Changing a minibinder against MT1864/Rv1816-like regulator protein, round by round

The target was the HTH-type transcriptional regulator MT1864/Rv1816-like C-terminal domain-containing protein.

Target sequence: MFTAKHEVEPDAEIRVLGHRSLEIAAEVIAEAQRSGAVRSGDAVRLAQVAFSTVHGLAVLAVGDLLDDTPVGEATDLALEILLTGLRGTS

Starting binder sequence: MSEREELERFLDIVLKLYEKRYKKKGKEVPEKIKELLERYKEAVRKSKDLIEAKFIPLLAAFGQAAVADPKTAKEILKAFIEVLERRQ

Predicted structure:
């Protein structure tokens, strides 16, 4: 929803599929919270933050905006940061 | 098929969707897309537990949909939803 191109591609099906995917993602997080593997908090918000991170990574990588950073290294680091943050060590 | 293998298979489906799209245009899938998908597959294989293994394909689906054309993005999201709902 943050793209300037929303009006150019008013595709309601993508929005429906995206919302459904987010619901499933939040369910995965919520199950992990019940088992103690993921930090407490709003599962939908946690999923949204994680999605935003990999969205930005993919856009930058494909757009050749990571300069000398290998895509593999950036991907590995993004996953490490997200998984560590989700587990919630303080 | 183990749960990790099934989740790796989803990432192969995503690559096949890209191959289909690029073949219609007479082009190869960009190497950066293939590398992203391979890193996600490797991360599933190396995951510490099933939570990591499930969450990584979720991240892949959202990330790949962001850089795909609208038709391919819909196919990626539908495949993701099908894989996860089928398990319920």
């Amino acid at each position: 929803m943050f793209t300037a191109k929303h009006e150019v591609e008013p595709d309601a099906e993508i929005r429906v599929l995206g919302h459904r995917s987010l619901e499933i993602a939040a369910e995965v997080i919520a199950e992990a919270q019940r088992s103690g593997a993921v930090r407490s908090g709003d599962a939908v918000r946690l999923a949204q933050v994680a999605f935003s991170t990999v969205h930005g990574l993919a856009v930058l990588a494909v757009g050749d905006l990571l300069d000398d950073t290998p895509v593999g290294e950036a991907t590995d680091l993004a996953l490490e940061i997200l998984l560590t943050g989700l587990r919630g060590t303080s | 098929m183990s749960e990790r293998e099934e989740l790796e298979r989803f990432l192969d489906i995503v690559l096949k969707l890209y191959e289909k799209r690029y073949k219609k245009k007479g082009k190869e899938v960009p190497e950066k897309i293939k590398e992203l998908l391979e890193r996600y597959k490797e991360a599933v294989r190396k995951s510490k537990d099933l939570i990591e293994a499930k969450f990584i394909p979720l991240l892949a689906a959202f990330g790949q949909a962001a850089v795909a054309d609208p038709k391919t993005a819909k196919e990626i999201l539908k495949a993701f939803i099908e894989v996860l709902e089928r398990r319920q």

Every structure and every effect on binding described here was a computed prediction, not a measurement.

The first round changed the binder's L to M at position 77, in helix 4. Predicted affinity was essentially unaltered. Leucine had rested against the target's L17, and the longer methionine reached its I14 as well, while binder F55 lost touch with target A50. Either nonpolar side chain seemed acceptable here, and the starting design remained the incumbent.

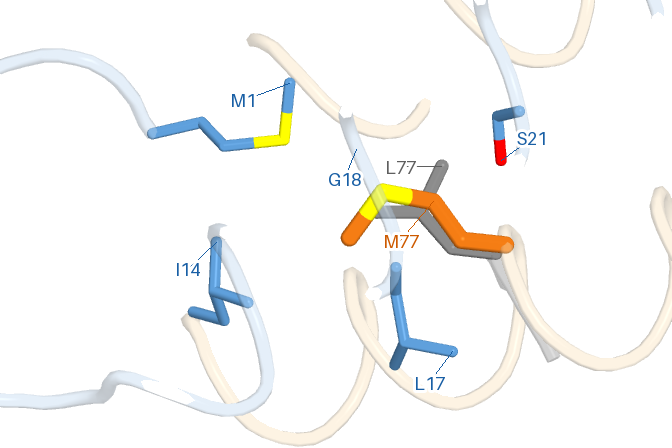
L to M at position 77, with the old side chain in gray, the new one in orange and target residues, including I14 and L17, in blue. The close-ups each come from a single predicted structure, whose polar contacts are dashed; the text counts only contacts that most of the models share.

Round 2 changed L to S at position 59, in helix 3. The prediction was a large setback. Leucine had nestled among the target's A50, V54 and L82, whereas serine met target F51 and the binder sat in a different orientation. A small polar side chain was probably a poor match for that greasy patch.

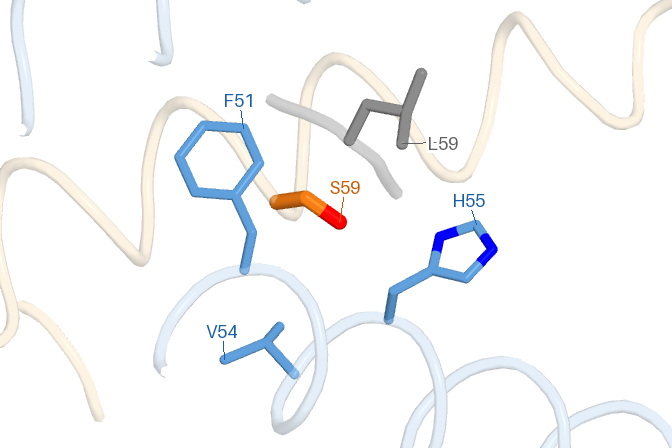
L to S at position 59, with the old binder laid onto the new pose near target F51, V54 and H55.

Round 3 changed K to E at position 32 and Y to M at position 40, in helix 2, and F to I at position 55, in helix 3. The modelled hold was neither tighter nor looser. Position 32 gave up a salt bridge to target D64 and a hydrogen bond to the backbone of target A61, but stayed against V71. Methionine kept the target's L79 while losing T75, and isoleucine traded the target's I29, A50 and L86 for L83. None of the changes was kept.

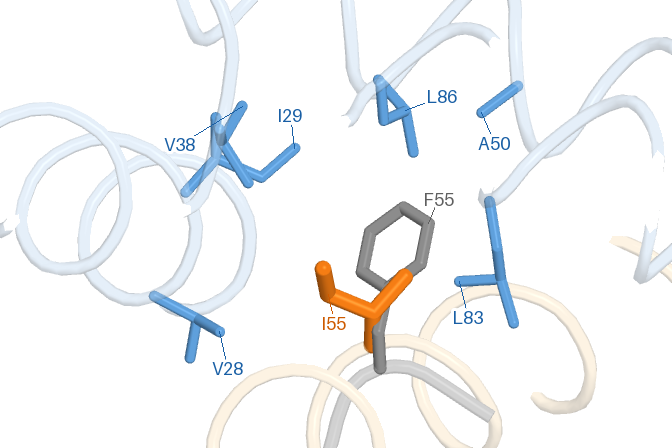
F to I at position 55, among target residues including I29, A50, L83 and L86.

Round 4 changed L to P at position 58, in helix 3. Predicted affinity was severely compromised. Leucine had touched the target's A25, but with proline the binder could not be placed reliably. Proline lacks the backbone hydrogen that holds a helix together, so it may have distorted helix 3.

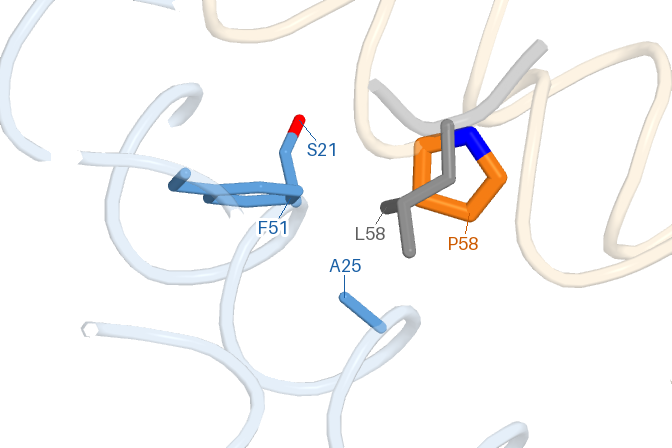
L to P at position 58, near target S21, A25 and F51.

Round 5, A to L at position 43 in helix 2, was a predicted setback. Alanine had only grazed the target's L79, and now both the leucine and binder I56 pressed against it. However, binder K32 and E35 lost their hydrogen bonds to the target backbone, and binder R39 left target G72. The added bulk may have nudged helix 2 out of place.

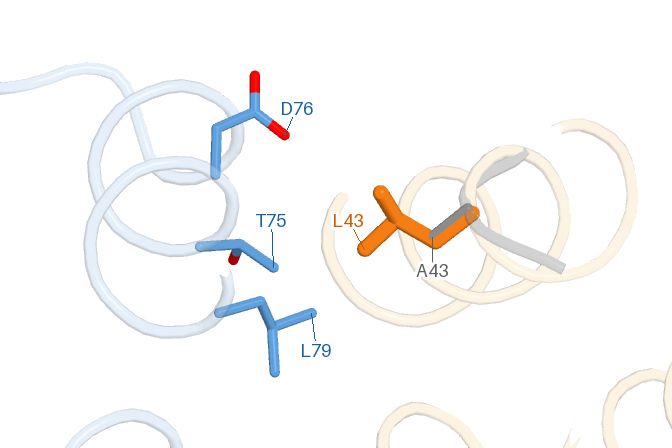
A to L at position 43, beside target T75, D76 and L79.

Round 6 changed L to A at position 59. The predicted hold was far looser, and no dependable bound arrangement emerged. Alanine is nonpolar and suits helices, so this result, together with serine's, suggested that the site beside the target's A50, V54 and L82 needed enough volume to fill it.

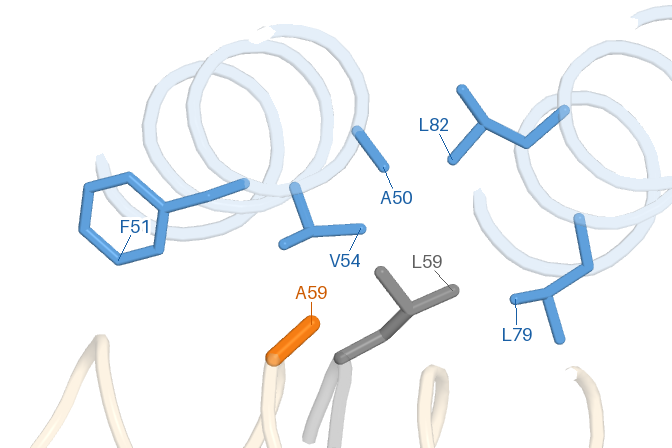
L to A at position 59, laid onto the earlier design's pose near target A50, V54 and L82.

Round 7 changed L to M at position 84, in helix 4. Predicted affinity improved, and this design became the incumbent. Both side chains lay against the target's I24, so the contacts did not explain the gain. The flexible methionine may simply have fitted that surface more comfortably.

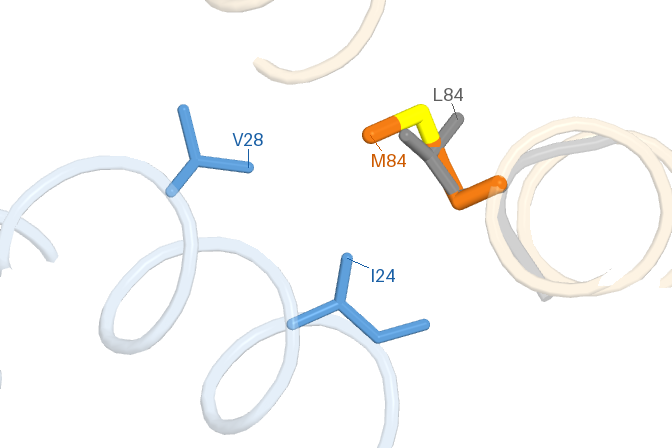
L to M at position 84, beside target I24 and V28.

Round 8 changed R to A at position 39, in helix 2, along with K to G at position 74 and E to F at position 85, in helix 4. Together they were a computed setback. The old side chains had formed salt bridges with the target's D76, E13 and R20, respectively, and all were lost. Alanine retained only target T75, while glycine and phenylalanine hardly reached the target. Lost charge pairing was a plausible cause, though no single change could be blamed.

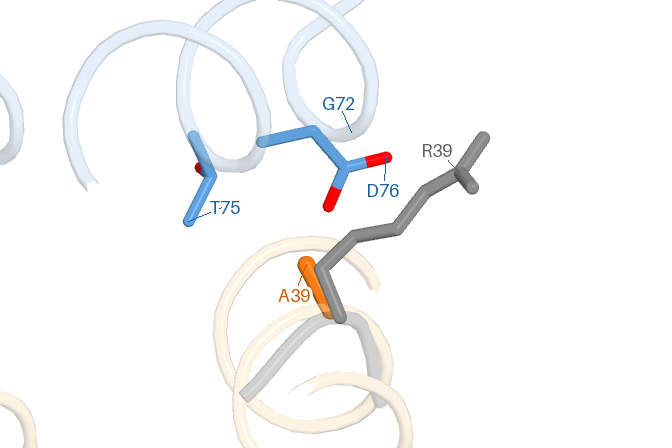
R to A at position 39, facing target G72, T75 and D76.

Round 9 changed K to A at position 74. The modelled hold stayed about the same, and the incumbent stood. Alanine still touched the target's E13 but lost the salt bridge and the contacts with I14 and L17. Meanwhile, binder P70 met target P10 and binder A73 met target I14. This salt bridge appeared dispensable, perhaps because the neighbors compensated.

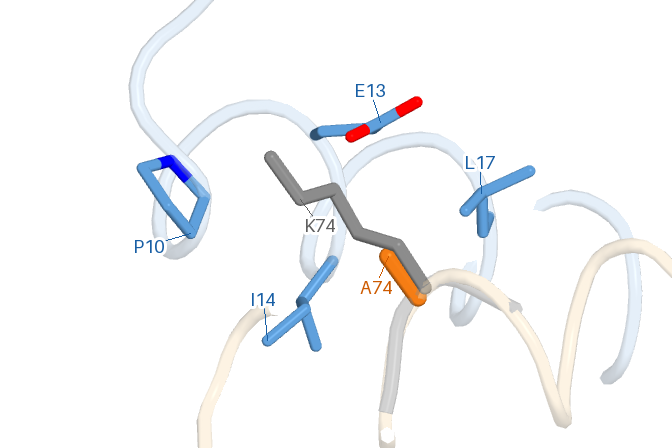
K to A at position 74, near target P10, E13, I14 and L17.

Round 10 changed R to V at position 39, D to S at position 49 in the loop before helix 3, and F to V at position 55. Predicted affinity was compromised. Binder V39 kept the arginine's neighbors but could not pair with the charge of target D76, and serine dropped the salt bridge to target R87. Binder V55 only skimmed the nonpolar surface that phenylalanine had covered. Any of these losses could have contributed.

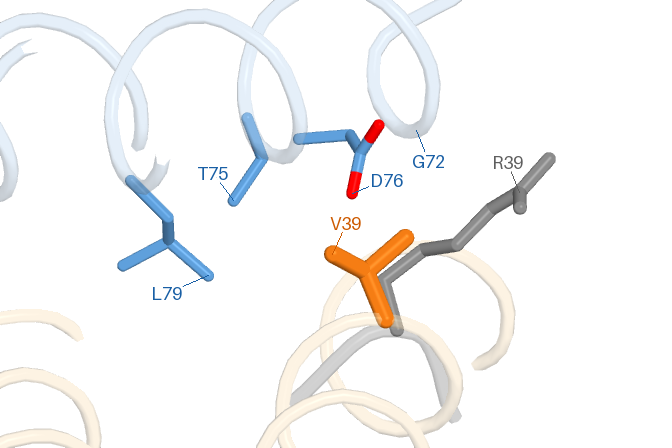
R to V at position 39, beside target G72, T75, D76 and L79.

Round 11 changed I to Q at position 51, in helix 3, with L to I at position 77 and F to E at position 80, in helix 4. The prediction was a major setback. The original residues had touched the target at A32, at L17, and at S21 and I24, respectively, but the variant had no trustworthy placement. Polar groups facing largely nonpolar surfaces may have hurt, although the changes could not be separated.

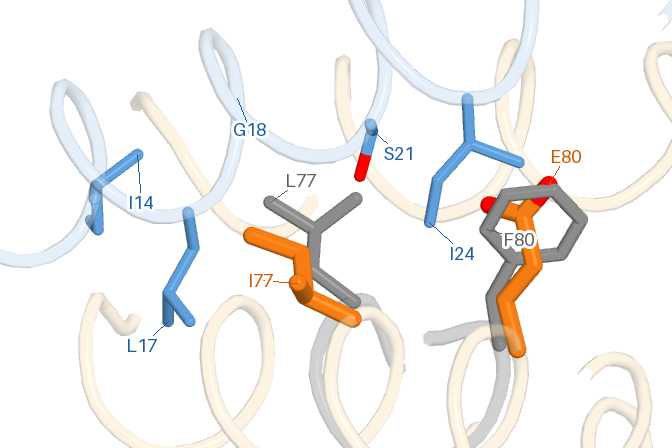
L to I at position 77 and F to E at position 80, laid onto the earlier design's pose near target L17, S21 and I24.

Round 12 changed K to E at position 32, K to A at position 74 and F to G at position 80. The predicted hold was far tighter, and all three joined M84 in the new incumbent. The salt bridges from the two lysines to target D64 and E13 disappeared, as did the phenylalanine's contacts with target S21 and I24. Elsewhere, binder L58, F62 and A73 gained contacts with the target's I24, H55 and I14, respectively. Removing the bulky ring may have let helix 3 settle closer, but the glycine was never tested alone, so the credit belonged to the combination.

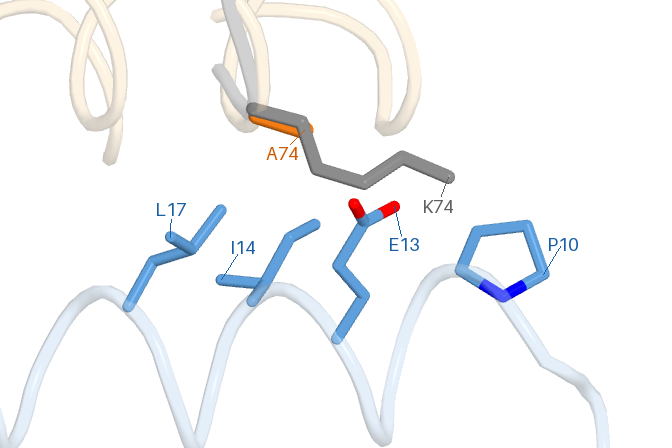
K to A at position 74, shown with target P10, E13, I14 and L17.

Round 13 changed R to H at position 39, Y to R at position 40 and, in helix 4, K to E at position 78. Predicted affinity was badly compromised. Histidine made a hydrogen bond to target D76, while the new arginine took over the salt bridge and also bonded to target T75. At position 78, a salt bridge with target E13 became a close meeting of negative charges. That repulsion was a likely contributor, though it was not isolated.

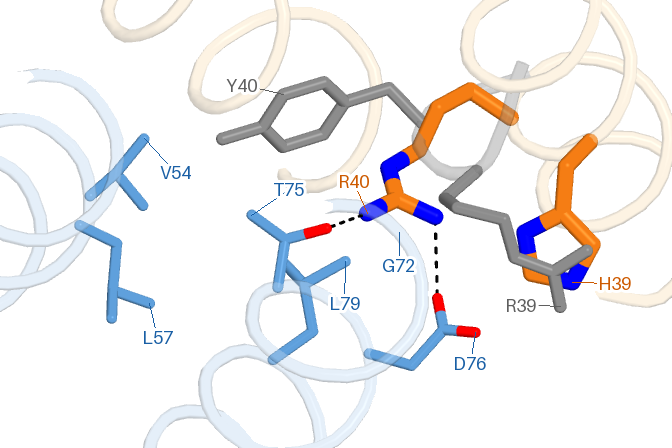
Y to R at position 40 and R to H at position 39, near target T75, D76 and L79.

Round 14, I to N at position 33 in helix 2, came out as a predicted setback. Both residues merely brushed the target's V62, and binder E85 gained a contact with target I24, so the contacts offered little explanation. Asparagine's weaker preference for helices may have mattered.

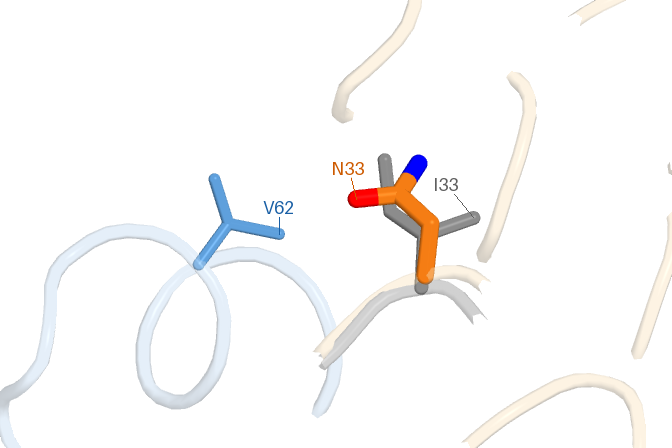
I to N at position 33, beside target V62.

Round 15 changed P to M at position 57, in helix 3. The modelled hold was tighter, and the change entered the incumbent. Neither residue consistently touched the target. In fact, binder I51 lost its contact with target A32, and binder E52 its salt bridge to target R87. The benefit was therefore probably indirect, with the removal of proline allowing a more regular helix.

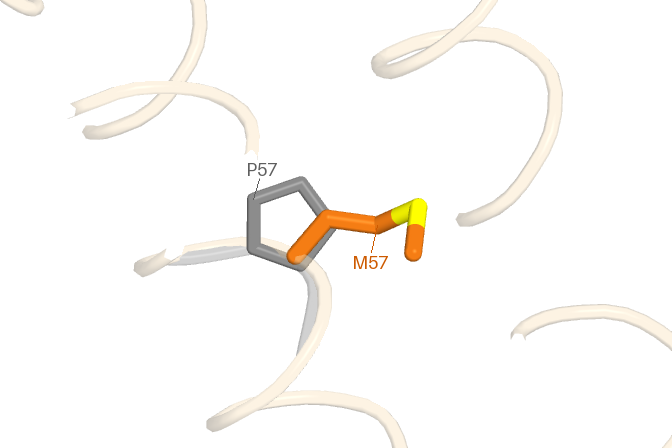
P to M at position 57, with no target residue close enough to be drawn.

Round 16 changed L to F at position 59. Predicted affinity fell. The ring kept the leucine's contacts with target A50, F51 and V54 and extended to L82 and L86. Neighboring contacts shifted too: binder F55 exchanged target A50 for V38, and binder I51 left target E31. Given the serine and alanine results, leucine looked well sized for a site that phenylalanine probably crowded.

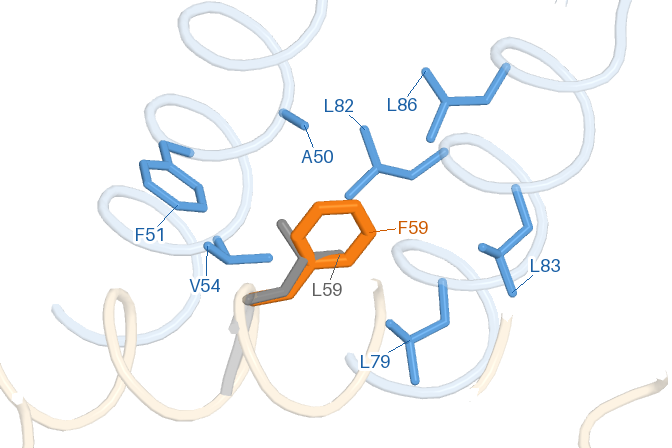
L to F at position 59, among target residues including A50, F51, V54, L82 and L86.

Round 17, V to G at position 67 in helix 3, was a large computed setback. Valine had sat against the target's A58, V59 and V62. Glycine made no lasting contact, and the binder shifted to another pose, suggesting that the valine had served as a nonpolar anchor.

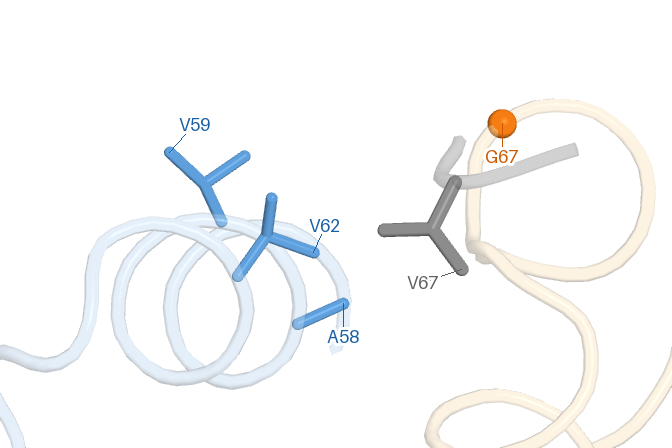
V to G at position 67, facing target A58, V59 and V62.

Round 18 changed F to L at position 62, in helix 3. The predicted hold was about as tight as before, so the incumbent stayed. Phenylalanine had touched the target's F51 and H55, while leucine kept F51 and reached S21 and L22 instead. Binder L59 also lost touch with target F51. An aromatic ring did not seem essential here.

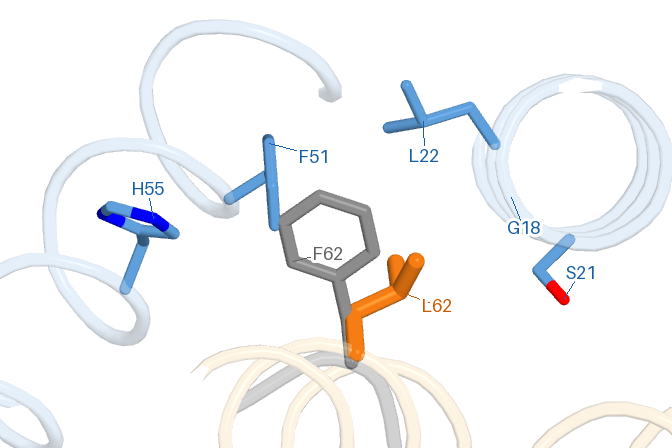
F to L at position 62, near target S21, L22, F51 and H55.

The best design was the one from round 15, predicted to bind far better than the start. It carried K to E at position 32, P to M at position 57, K to A at position 74, F to G at position 80 and L to M at position 84.

Final binder sequence: MSEREELERFLDIVLKLYEKRYKKKGKEVPEEIKELLERYKEAVRKSKDLIEAKFIMLLAAFGQAAVADPKTAAEILKAGIEVMERRQ

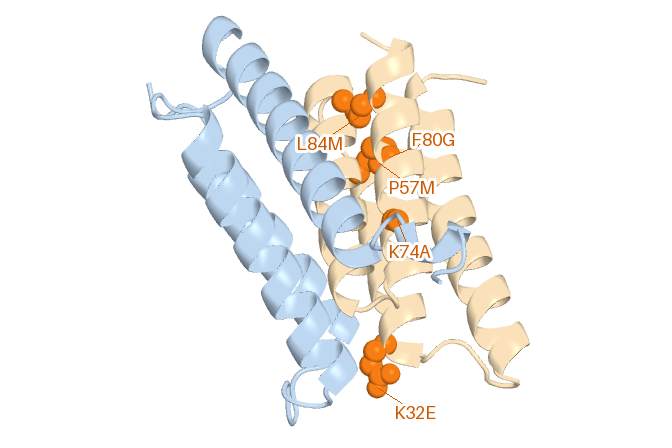
The whole final complex, with the target in pale blue, the binder in pale orange and the side chains that differ from the start as orange spheres.

Against this target, the predictions favored a nonpolar face on binder helix 3, built from F55, L58, L59, F62 and V67. Position 59 did best with leucine, ahead of both smaller and larger replacements. Position 67 needed a side chain to meet the target's A58, V59 and V62, while position 62 accepted either phenylalanine or leucine. Proline was best avoided at both 57 and 58.

On the flanking helices, the predictions favored methionine at binder position 84 against target I24, leucine or methionine at 77, isoleucine over asparagine at 33 and alanine over leucine at 43. Small residues at 74 and 80 did well in combination with glutamate at 32. The best design kept binder R39, K78 and E85 paired with target D76, E13 and R20, and variants that replaced them fared worse, though always alongside other changes. Extra contacts alone did not ensure better predicted binding. The main things to avoid were hollowing out or overfilling the nonpolar center, interrupting its helix and, probably, placing a negative charge beside the target's E13.